Client: How does an antibody grip a site where aromatic rings and prolines lie beside a lysine and an asparagine? The target is a polyhydroxyalkanoic acid system family protein from the Terrabacteria group.

Target sequence: MPKSTVTVPHTLGKEEALNRLTGLLSQAKAQYGDRITDVHENWTESGGTFSFKAMNFTICGSLDVTDTDVEINGEYPWAAKPFQGTIEATLRERAERLLA

Starting antibody Fv: VH: DVQLQESGPSLVKPSQTLSLTCSVTGDSVARNYWSWIRKFPGNRLEYMGFVGTDGETDYNPSLKSRISITRDTSKNQYYLDLNSVTTEDTATYYCANWHLEYWGQGTLVTVSA VL: DIVLTQSPATLSVTPGNSVSLSCRASQSVSSVLHWYQQKSHESPRLLIKYASQLHSGIPSRFSGSGSGTDFTLSINSVETEDFGMYFCQQSYKFPATFGGGTKLEIK

A model of the two together, with the target as the first chain:
Amino acid sequence: MPKSTVTVPHTLGKEEALNRLTGLLSQAKAQYGDRITDVHENWTESGGTFSFKAMNFTICGSLDVTDTDVEINGEYPWAAKPFQGTIEATLRERAERLLA
Amino acid sequence: DVQLQESGPSLVKPSQTLSLTCSVTGDSVARNYWSWIRKFPGNRLEYMGFVGTDGETDYNPSLKSRISITRDTSKNQYYLDLNSVTTEDTATYYCANWHLEYWGQGTLVTVSA
Amino acid sequence: DIVLTQSPATLSVTPGNSVSLSCRASQSVSSVLHWYQQKSHESPRLLIKYASQLHSGIPSRFSGSGSGTDFTLSINSVETEDFGMYFCQQSYKFPATFGGGTKLEIK
């Protein structure tokens, strides 16, 4: 199973960063319409877990939030390997925008 | 439309290296992921490995010590090298795109003394 | 490696009748399973992608269903051009693997 790790630094502190990240995938779904479906998010005190379908793939992952960084981990089917760079860039761009 | 064509020898001796070329038209070898697959006598298909963007490769563990997949983006070609072949490597070899939608016609390679 | 087991090995059918071909995976492949037809002296032809999506240019008499470990290819009203080998293939986990095939032949 291909795995991605995206780390985004921030200066917000853990609590504020987590608040801004809540609904990350729901916001992406609004932008991409039917291209992202079956969105599930479960948030905790320091991060969360998520899953969604995109381009016929189920992608699962987690977020870990600290006072200085957000780490996003994703796992997806091997067939999605060619899209790994695009997925990571998109997640990085979105997280950077939310945490700015 | 994407077209793929295998070329190379049809007969290889045991212990030698089997070398095949896939010529691609209608798409860029440099910008995509490309596969090699083989079909043994008796209709068993085996995914051999791929080469992707930036030259990334991965190989079926059953072959990993013997296989090499490379590319030449200036010729829009990619290659299969299979070392130390035996008669068990006799098969029809196919090149294909990542999604296995476009396949070459296949080339039969016989390994025989 | 994920093993795909196809059944039956051979299926004899009179043209005009409908058939179903089975593919079972040794572990879940989600919906990342594809179906191919291969006739003698030809390359494999993609029929169904991602369990149920008809590939462009494939007749609508072909359909696919299933998820997880159990998958079915259905051919409604088999035509004489449909006889040949059928393979399932998973690309969920590396390396991609193929089923052993089902031979569809005229009864």
């Amino acid at each position: 199973m291909p795995k991605s790790t995206v780390t985004v630094p921030h200066t917000l502190g853990k609590e504020e960063a987590l608040n801004r990240l809540t609904g990350l995938l729901s916001q992406a779904k609004a932008q991409y319409g039917d291209r992202i479906t079956d969105v599930h998010e479960n948030w905790t005190e320091s991060g969360g877990t998520f899953s969604f379908k995109a381009m016929n793939f189920t992608i699962c992952g987690s977020l870990d939030v600290t006072d200085t960084d957000v780490e996003i981990n994703g796992e997806y089917p091997w067939a999605a390997k060619p899209f790994q760079g695009t997925i990571e860039a998109t997640l990085r761009e979105r997280a950077e925008r939310l945490l700015a | 439309d994407v077209q793929l064509q295998e070329s190379g020898p049809s007969l290889v001796k045991p212990s030698q290296t089997l070398s095949l070329t896939c010529s691609v038209t209608g798409d860029s070898v440099a910008r995509n992921y490309w596969s090699w697959i083989r079909k043994f006598p008796g209709n068993r298909l085996e995914y051999m490995g791929f080469v992707g963007t930036d030259g990334e490769t991965d190989y079926n563990p059953s072959l990993k010590s013997r296989i090499s997949i490379t590319r030449d983006t200036s010729k829009n070609q990619y290659y299969l090298d299979l070392n130390s072949v035996t008669t068990e490597d006799t098969a029809t070899y196919y090149c294909a795109n990542w999604h296995l939608e476009y396949w070459g016609q296949g080339t039969l390679v016989t390994v025989s003394a | 490696d994920i093993v795909l087991t196809q059944s039956p090995a051979t299926l004899s059918v009179t043209p005009g009748n409908s058939v179903s071909l089975s593919c079972r995976a040794s572990q879940s492949v989600s919906s990342v399973l594809h179906w191919y037809q291969q006739k003698s002296h030809e390359s494999p032809r993609l029929l169904i992608k991602y369990a149920s999506q008809l590939h462009s240019g494939i007749p609508s008499r072909f359909s696919g269903s299933g998820s997880g470990t159990d998958f079915t290819l259905s051919i409604n009203s088999v035509e004489t051009e449909d006889f040949g080998m059928y393979f399932c293939q998973q690309s969920y986990k590396f390396p991609a693997t193929f089923g052993g095939g089902t031979k569809l032949e005229i009864k």

Consultant: It has to cover nonpolar surface while leaving polar groups satisfied. The target presents Trp78, Ala79, Lys81, Pro82 and Phe83 in helices, Phe57 and Thr58 on a strand, and Met1, Asn56 and Pro77 in loops. Numbering runs sequentially along each chain. Every structure and outcome here is computed, and none is measured.

Client: What happens with heavy-chain H99R and light-chain S91Y together?

Consultant: They are predicted to destabilize the complex greatly. In the parent sequence, CDR-H3 His99 rests against target Phe83, while CDR-L3 Ser91 touches target Trp78 and shares a backbone hydrogen bond with Ala79. The variant has no reliable modelled placement, so its contacts cannot show whether charge or bulk is responsible.

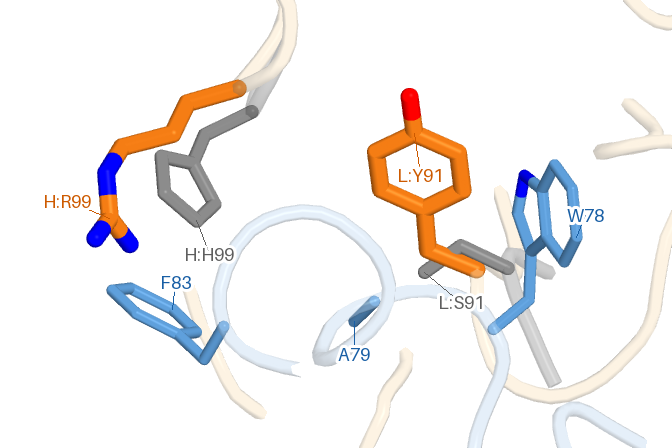
Light-chain S91Y and heavy-chain H99R are shown with old side chains gray, new ones orange, and target Trp78, Ala79 and Phe83 blue. Each close-up shows one of several predicted models, with close polar atoms joined by dashes; the text counts only contacts that most of the models share.

Client: And light-chain V32L, in CDR-L1?

Consultant: This mutation is predicted to stabilize the complex and joins the parent sequence. Valine contacts only target Pro77, whereas leucine also reaches Phe57. The longer side chain probably covers this nonpolar patch better, although light-chain Tyr50 loses its own contact with that phenylalanine.

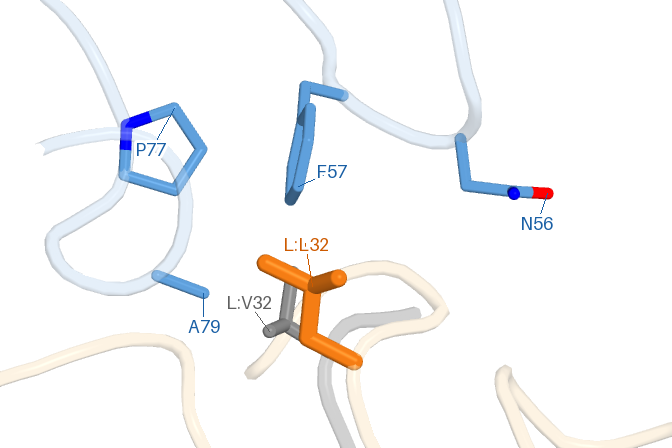
Light-chain V32L appears with target Phe57 and Pro77.

Client: What about heavy-chain H99F?

Consultant: It is predicted to stabilize the complex, so it is carried forward. In the current parent sequence, His99 has no persistent target contact. Phenylalanine settles against target Phe83, and light-chain Ser91 regains contact with target Trp78. A less polar ring plausibly makes a better partner for the target's phenyl group.

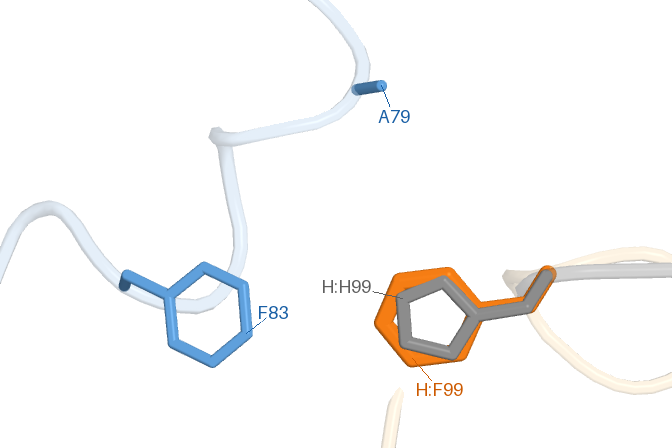
Heavy-chain H99F appears with target Ala79 and Phe83.

Client: Suppose light-chain L32V comes with light-chain K93T?

Consultant: That variant is predicted to destabilize the complex sharply and is dropped. Returning to valine keeps target Pro77 but gives up Phe57, while either residue at CDR-L3 position 93 only grazes target Trp78. The lost packing likely contributes, though K93T may share the blame.

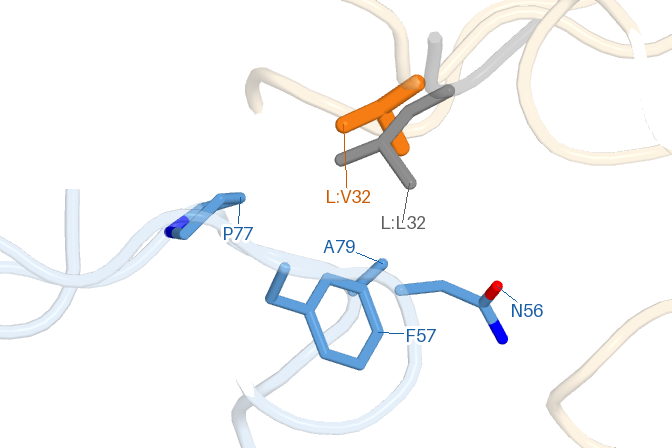
Light-chain L32V is drawn beside target Phe57 and Pro77.

Client: How do light-chain Y50N and S91W fare?

Consultant: Together they are predicted to destabilize the complex greatly. In CDR-L2, Tyr50 lies against target Asn56, which asparagine hardly reaches. Light-chain Trp91 keeps the serine's contacts and adds packing against target Ala79. However, heavy-chain Tyr47 and light-chain Ala96 lose target Trp78, and heavy-chain Trp98 loses its packing against target Ala79. That suggests crowding, but the two mutations cannot be separated. Neither is kept.

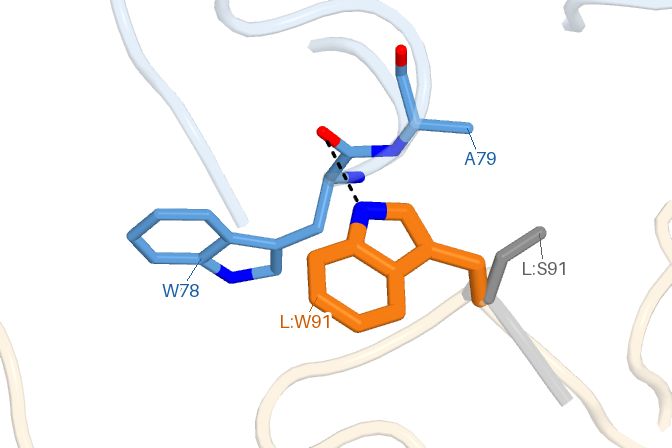
Light-chain S91W is shown with target Trp78 and Ala79.

Client: What does heavy-chain W98F do?

Consultant: Predicted stability is essentially unchanged, and the parent sequence keeps tryptophan. This CDR-H3 residue contacts target Trp78, Ala79, Lys81 and Pro82, and hydrogen-bonds to the Ala79 backbone. Phenylalanine gives up that bond and the Lys81 contact, while heavy-chain Phe99 picks up target Pro82. Aromatic packing may matter more here than the hydrogen bond.

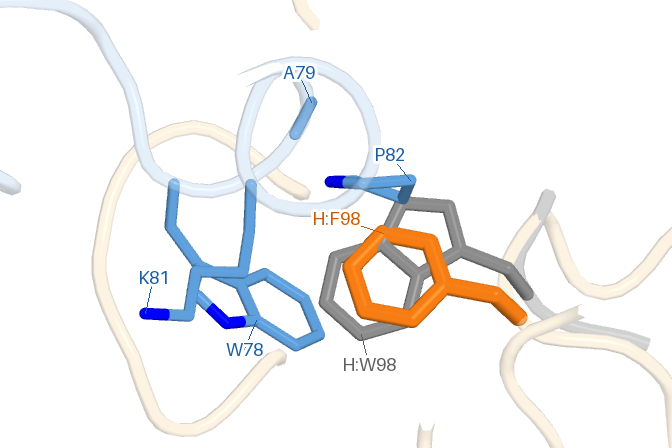
Heavy-chain W98F appears among target Trp78, Ala79, Lys81 and Pro82.

Client: And light-chain F94L, in CDR-L3?

Consultant: It makes little predicted difference, so phenylalanine stays. Both side chains lie against target Trp78, which suggests that an aliphatic group can supply the nonpolar surface needed here.

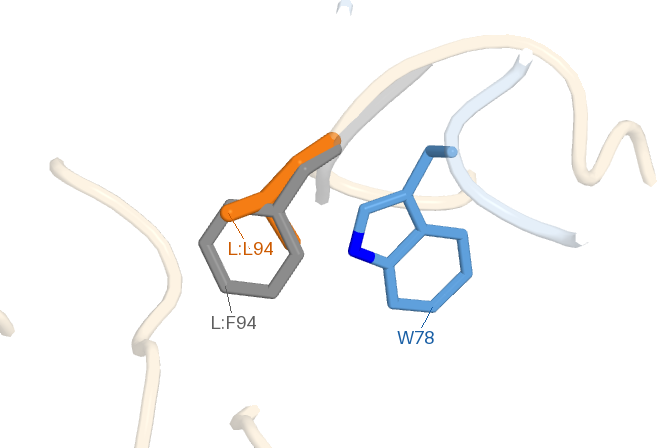
Light-chain F94L is drawn beside target Trp78.

Client: What about heavy-chain E56D with W98V?

Consultant: The pair is predicted to destabilize the complex severely and is set aside. In the parent sequence, CDR-H2 Glu56 forms a salt bridge with target Lys81, and heavy-chain Trp98 spans the helical patch. Both replacements are shorter and might fail to reach, but the variant's arrangement is too uncertain to tell.

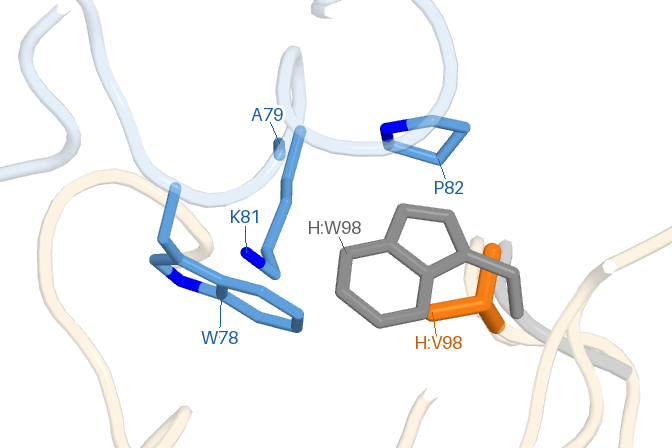
Heavy-chain W98V is shown with target Trp78, Ala79, Lys81 and Pro82.

Client: How about heavy-chain Y33E, in CDR-H1?

Consultant: Glutamate is predicted to destabilize the complex, so tyrosine remains. The ring contacts target Lys81 and Pro82 in the parent sequence. Glutamate retains only Pro82 and forms no salt bridge, while heavy-chain Phe50 gains contact with the lysine. A charge seems a poor substitute for the ring's flat surface.

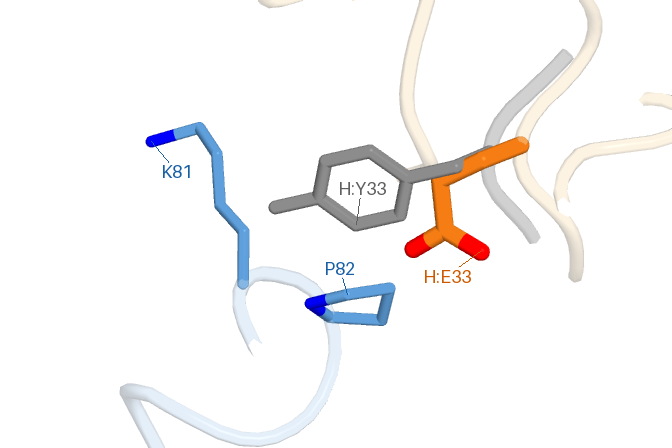
Heavy-chain Y33E appears with target Lys81 and Pro82.

Client: What comes of light-chain L32M?

Consultant: It is predicted to destabilize the complex, and leucine is retained. Both residues touch target Phe57 and Pro77, so the contacts do not explain the difference. Methionine's greater flexibility is one possible cost.

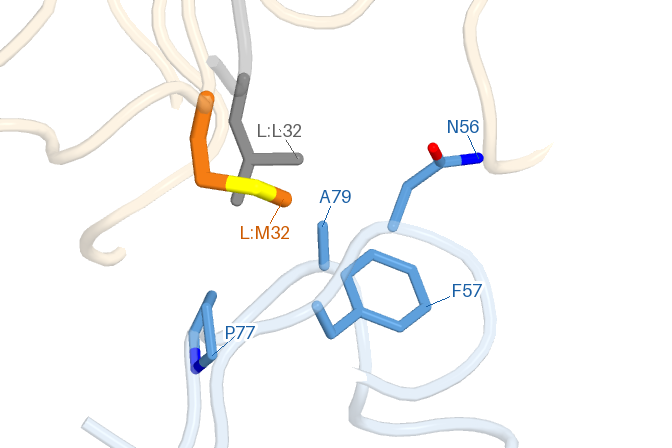
Light-chain L32M is drawn beside target Phe57 and Pro77.

Client: And light-chain Y92K?

Consultant: This variant is predicted to destabilize the complex greatly and is discarded. Tyr92, in CDR-L3, covers target Met1 and Pro77 and makes a backbone hydrogen bond with Trp78. Lysine preserves only the bond, and light-chain Ser91 also loses its packing against target Trp78. A charged side chain probably suits this nonpolar surface poorly.

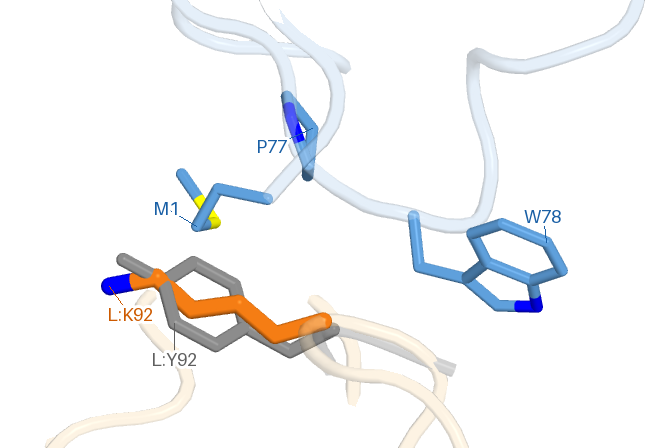
Light-chain Y92K is shown with target Met1, Pro77 and Trp78.

Client: What does light-chain Y50E do?

Consultant: It is predicted to destabilize the complex strongly, leaving the parent sequence as it is. Glutamate replaces the ring's packing against target Asn56 with a hydrogen bond, while light-chain Gln53 loses its own bond to that residue. The variant apparently trades one polar contact for another and sacrifices the ring.

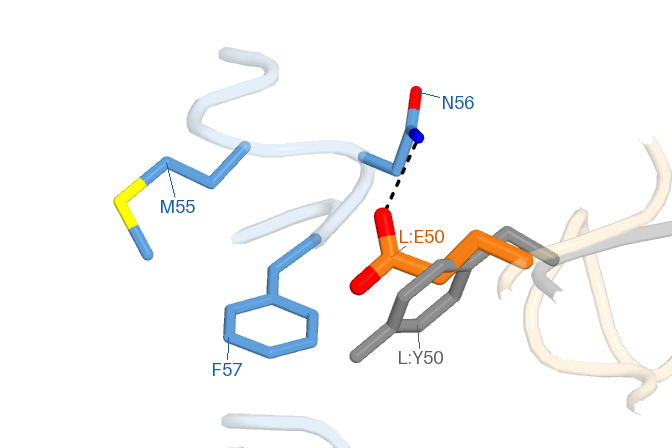
Light-chain Y50E appears with target Met55, Asn56 and Phe57.

Client: And heavy-chain Y33F?

Consultant: The modelled complex is about as stable as before, so tyrosine stays. Either ring contacts target Lys81 and Pro82. Taken with the glutamate variant, this suggests that the ring is useful and the hydroxyl dispensable.

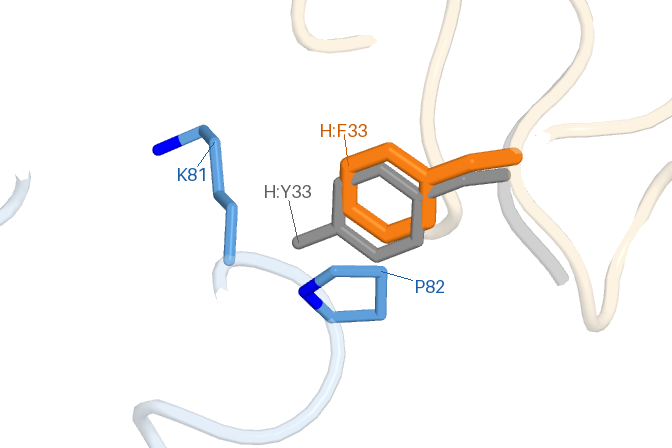
Heavy-chain Y33F is drawn beside target Lys81 and Pro82.

Client: What about heavy-chain W98M?

Consultant: Methionine is predicted to destabilize the complex severely and is not adopted. Tryptophan covers the helical patch, but the variant yields no dependable arrangement for comparison. Since phenylalanine is tolerated, the position probably needs a broad, rigid ring as well as hydrophobicity.

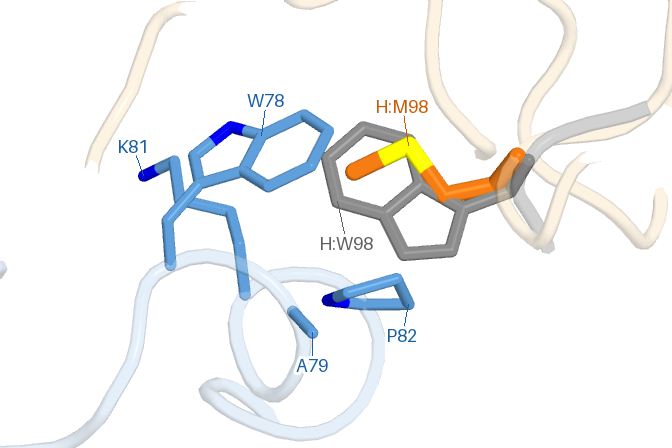
Heavy-chain W98M appears among target Trp78, Ala79, Lys81 and Pro82.

Client: How do light-chain S30E and S91T fare?

Consultant: This pair is predicted to stabilize the complex, and both enter the parent sequence. In CDR-L1, Ser30 has no lasting target contact, and glutamate just brushes target Thr58. Light-chain Thr91 retains serine's packing against target Trp78 and its backbone bond with Ala79. The extra methyl group might improve the fit, but the contacts change too little to explain the gain or credit either mutation.

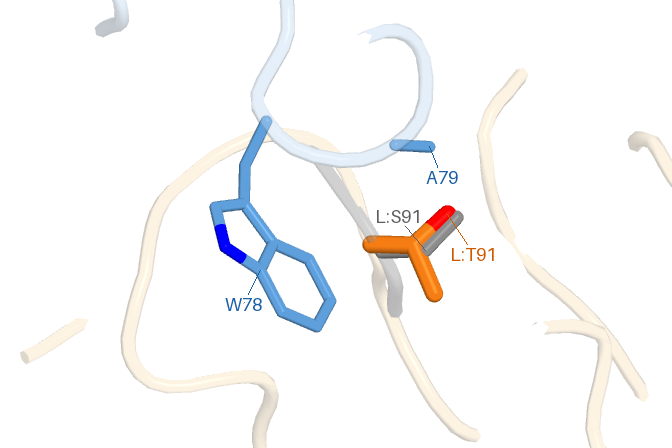
Light-chain S91T is shown with target Trp78 and Ala79.

Client: And light-chain Y50I with T91K?

Consultant: They are predicted to destabilize the complex greatly, so neither is kept. Isoleucine still contacts target Asn56, but light-chain Gln53 loses its hydrogen bond there. Lysine keeps threonine's contacts and adds packing against target Ala79, and light-chain Glu30 gains a hydrogen bond to target Thr58. Removing the ring or placing a charge beside target Trp78 could outweigh those additions.

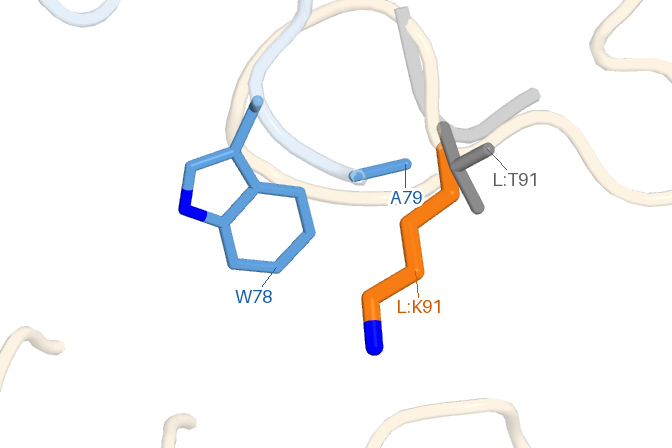
Light-chain T91K is drawn beside target Trp78 and Ala79.

Client: What happens with light-chain Y92I?

Consultant: Predicted stability holds roughly level, and tyrosine remains. Isoleucine loses target Met1 but keeps Pro77 and the backbone bond with Trp78. Compared with lysine, it suggests that nonpolar cover for the proline matters more than reaching the methionine.

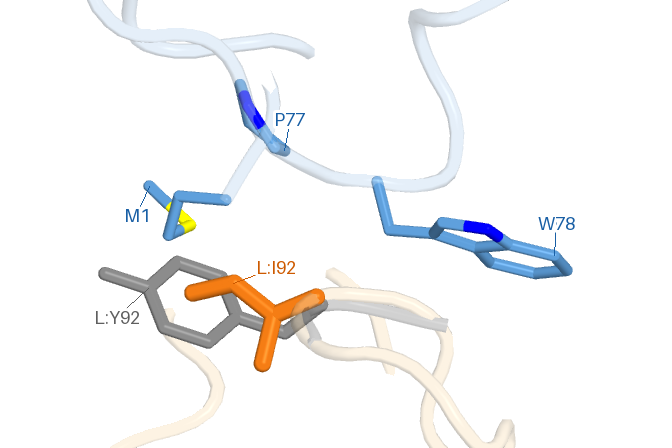
Light-chain Y92I appears with target Met1, Pro77 and Trp78.

Client: Which design is best overall?

Consultant: The one carrying heavy-chain H99F and light-chain S30E, V32L and S91T. Together these are predicted to stabilize the complex greatly relative to the start, with moderate confidence in the modelled interface.

Final sequence: VH: DVQLQESGPSLVKPSQTLSLTCSVTGDSVARNYWSWIRKFPGNRLEYMGFVGTDGETDYNPSLKSRISITRDTSKNQYYLDLNSVTTEDTATYYCANWFLEYWGQGTLVTVSA VL: DIVLTQSPATLSVTPGNSVSLSCRASQSVESLLHWYQQKSHESPRLLIKYASQLHSGIPSRFSGSGSGTDFTLSINSVETEDFGMYFCQQTYKFPATFGGGTKLEIK

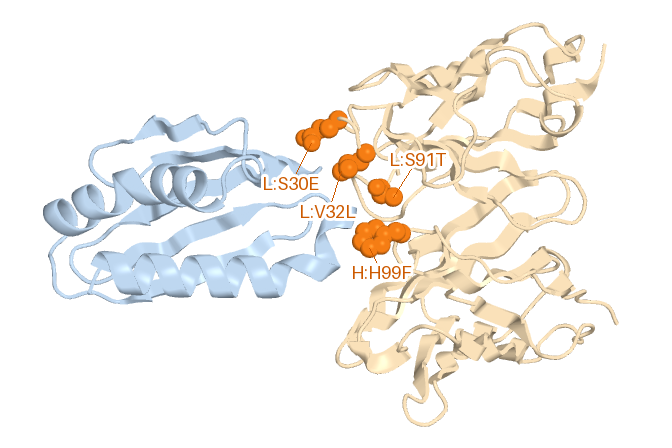
The whole final complex is shown with the target pale blue, the binder pale orange, and side chains that differ from the start as orange spheres.

Client: So what does this target want from a binder?

Consultant: The predictions favor a nonpolar enclosure for target Trp78, built from heavy-chain Tyr47, Phe50 and Trp98 and light-chain Thr91, Phe94 and Ala96. Backbone hydrogen bonds from light-chain positions 91 and 92 accompany that packing. Heavy-chain Glu56 pairs with target Lys81 and light-chain Gln53 with target Asn56, though no variant isolates either contribution.

On the heavy chain, they favor aromatic rings at 33, 98 and 99, facing the target's helical patch. On the light chain, they favor leucine at 32 to span target Phe57 and Pro77, tyrosine at 50, and aromatic or branched nonpolar residues at 92 and 94. A small residue appears preferable at light-chain 91, with threonine favored alongside Glu30.

They argue against glutamate at heavy-chain 33 or light-chain 50, lysine at light-chain 92, and methionine at heavy-chain 98 or light-chain 32. Large residues at light-chain 91 also look risky, although each comes paired with another mutation.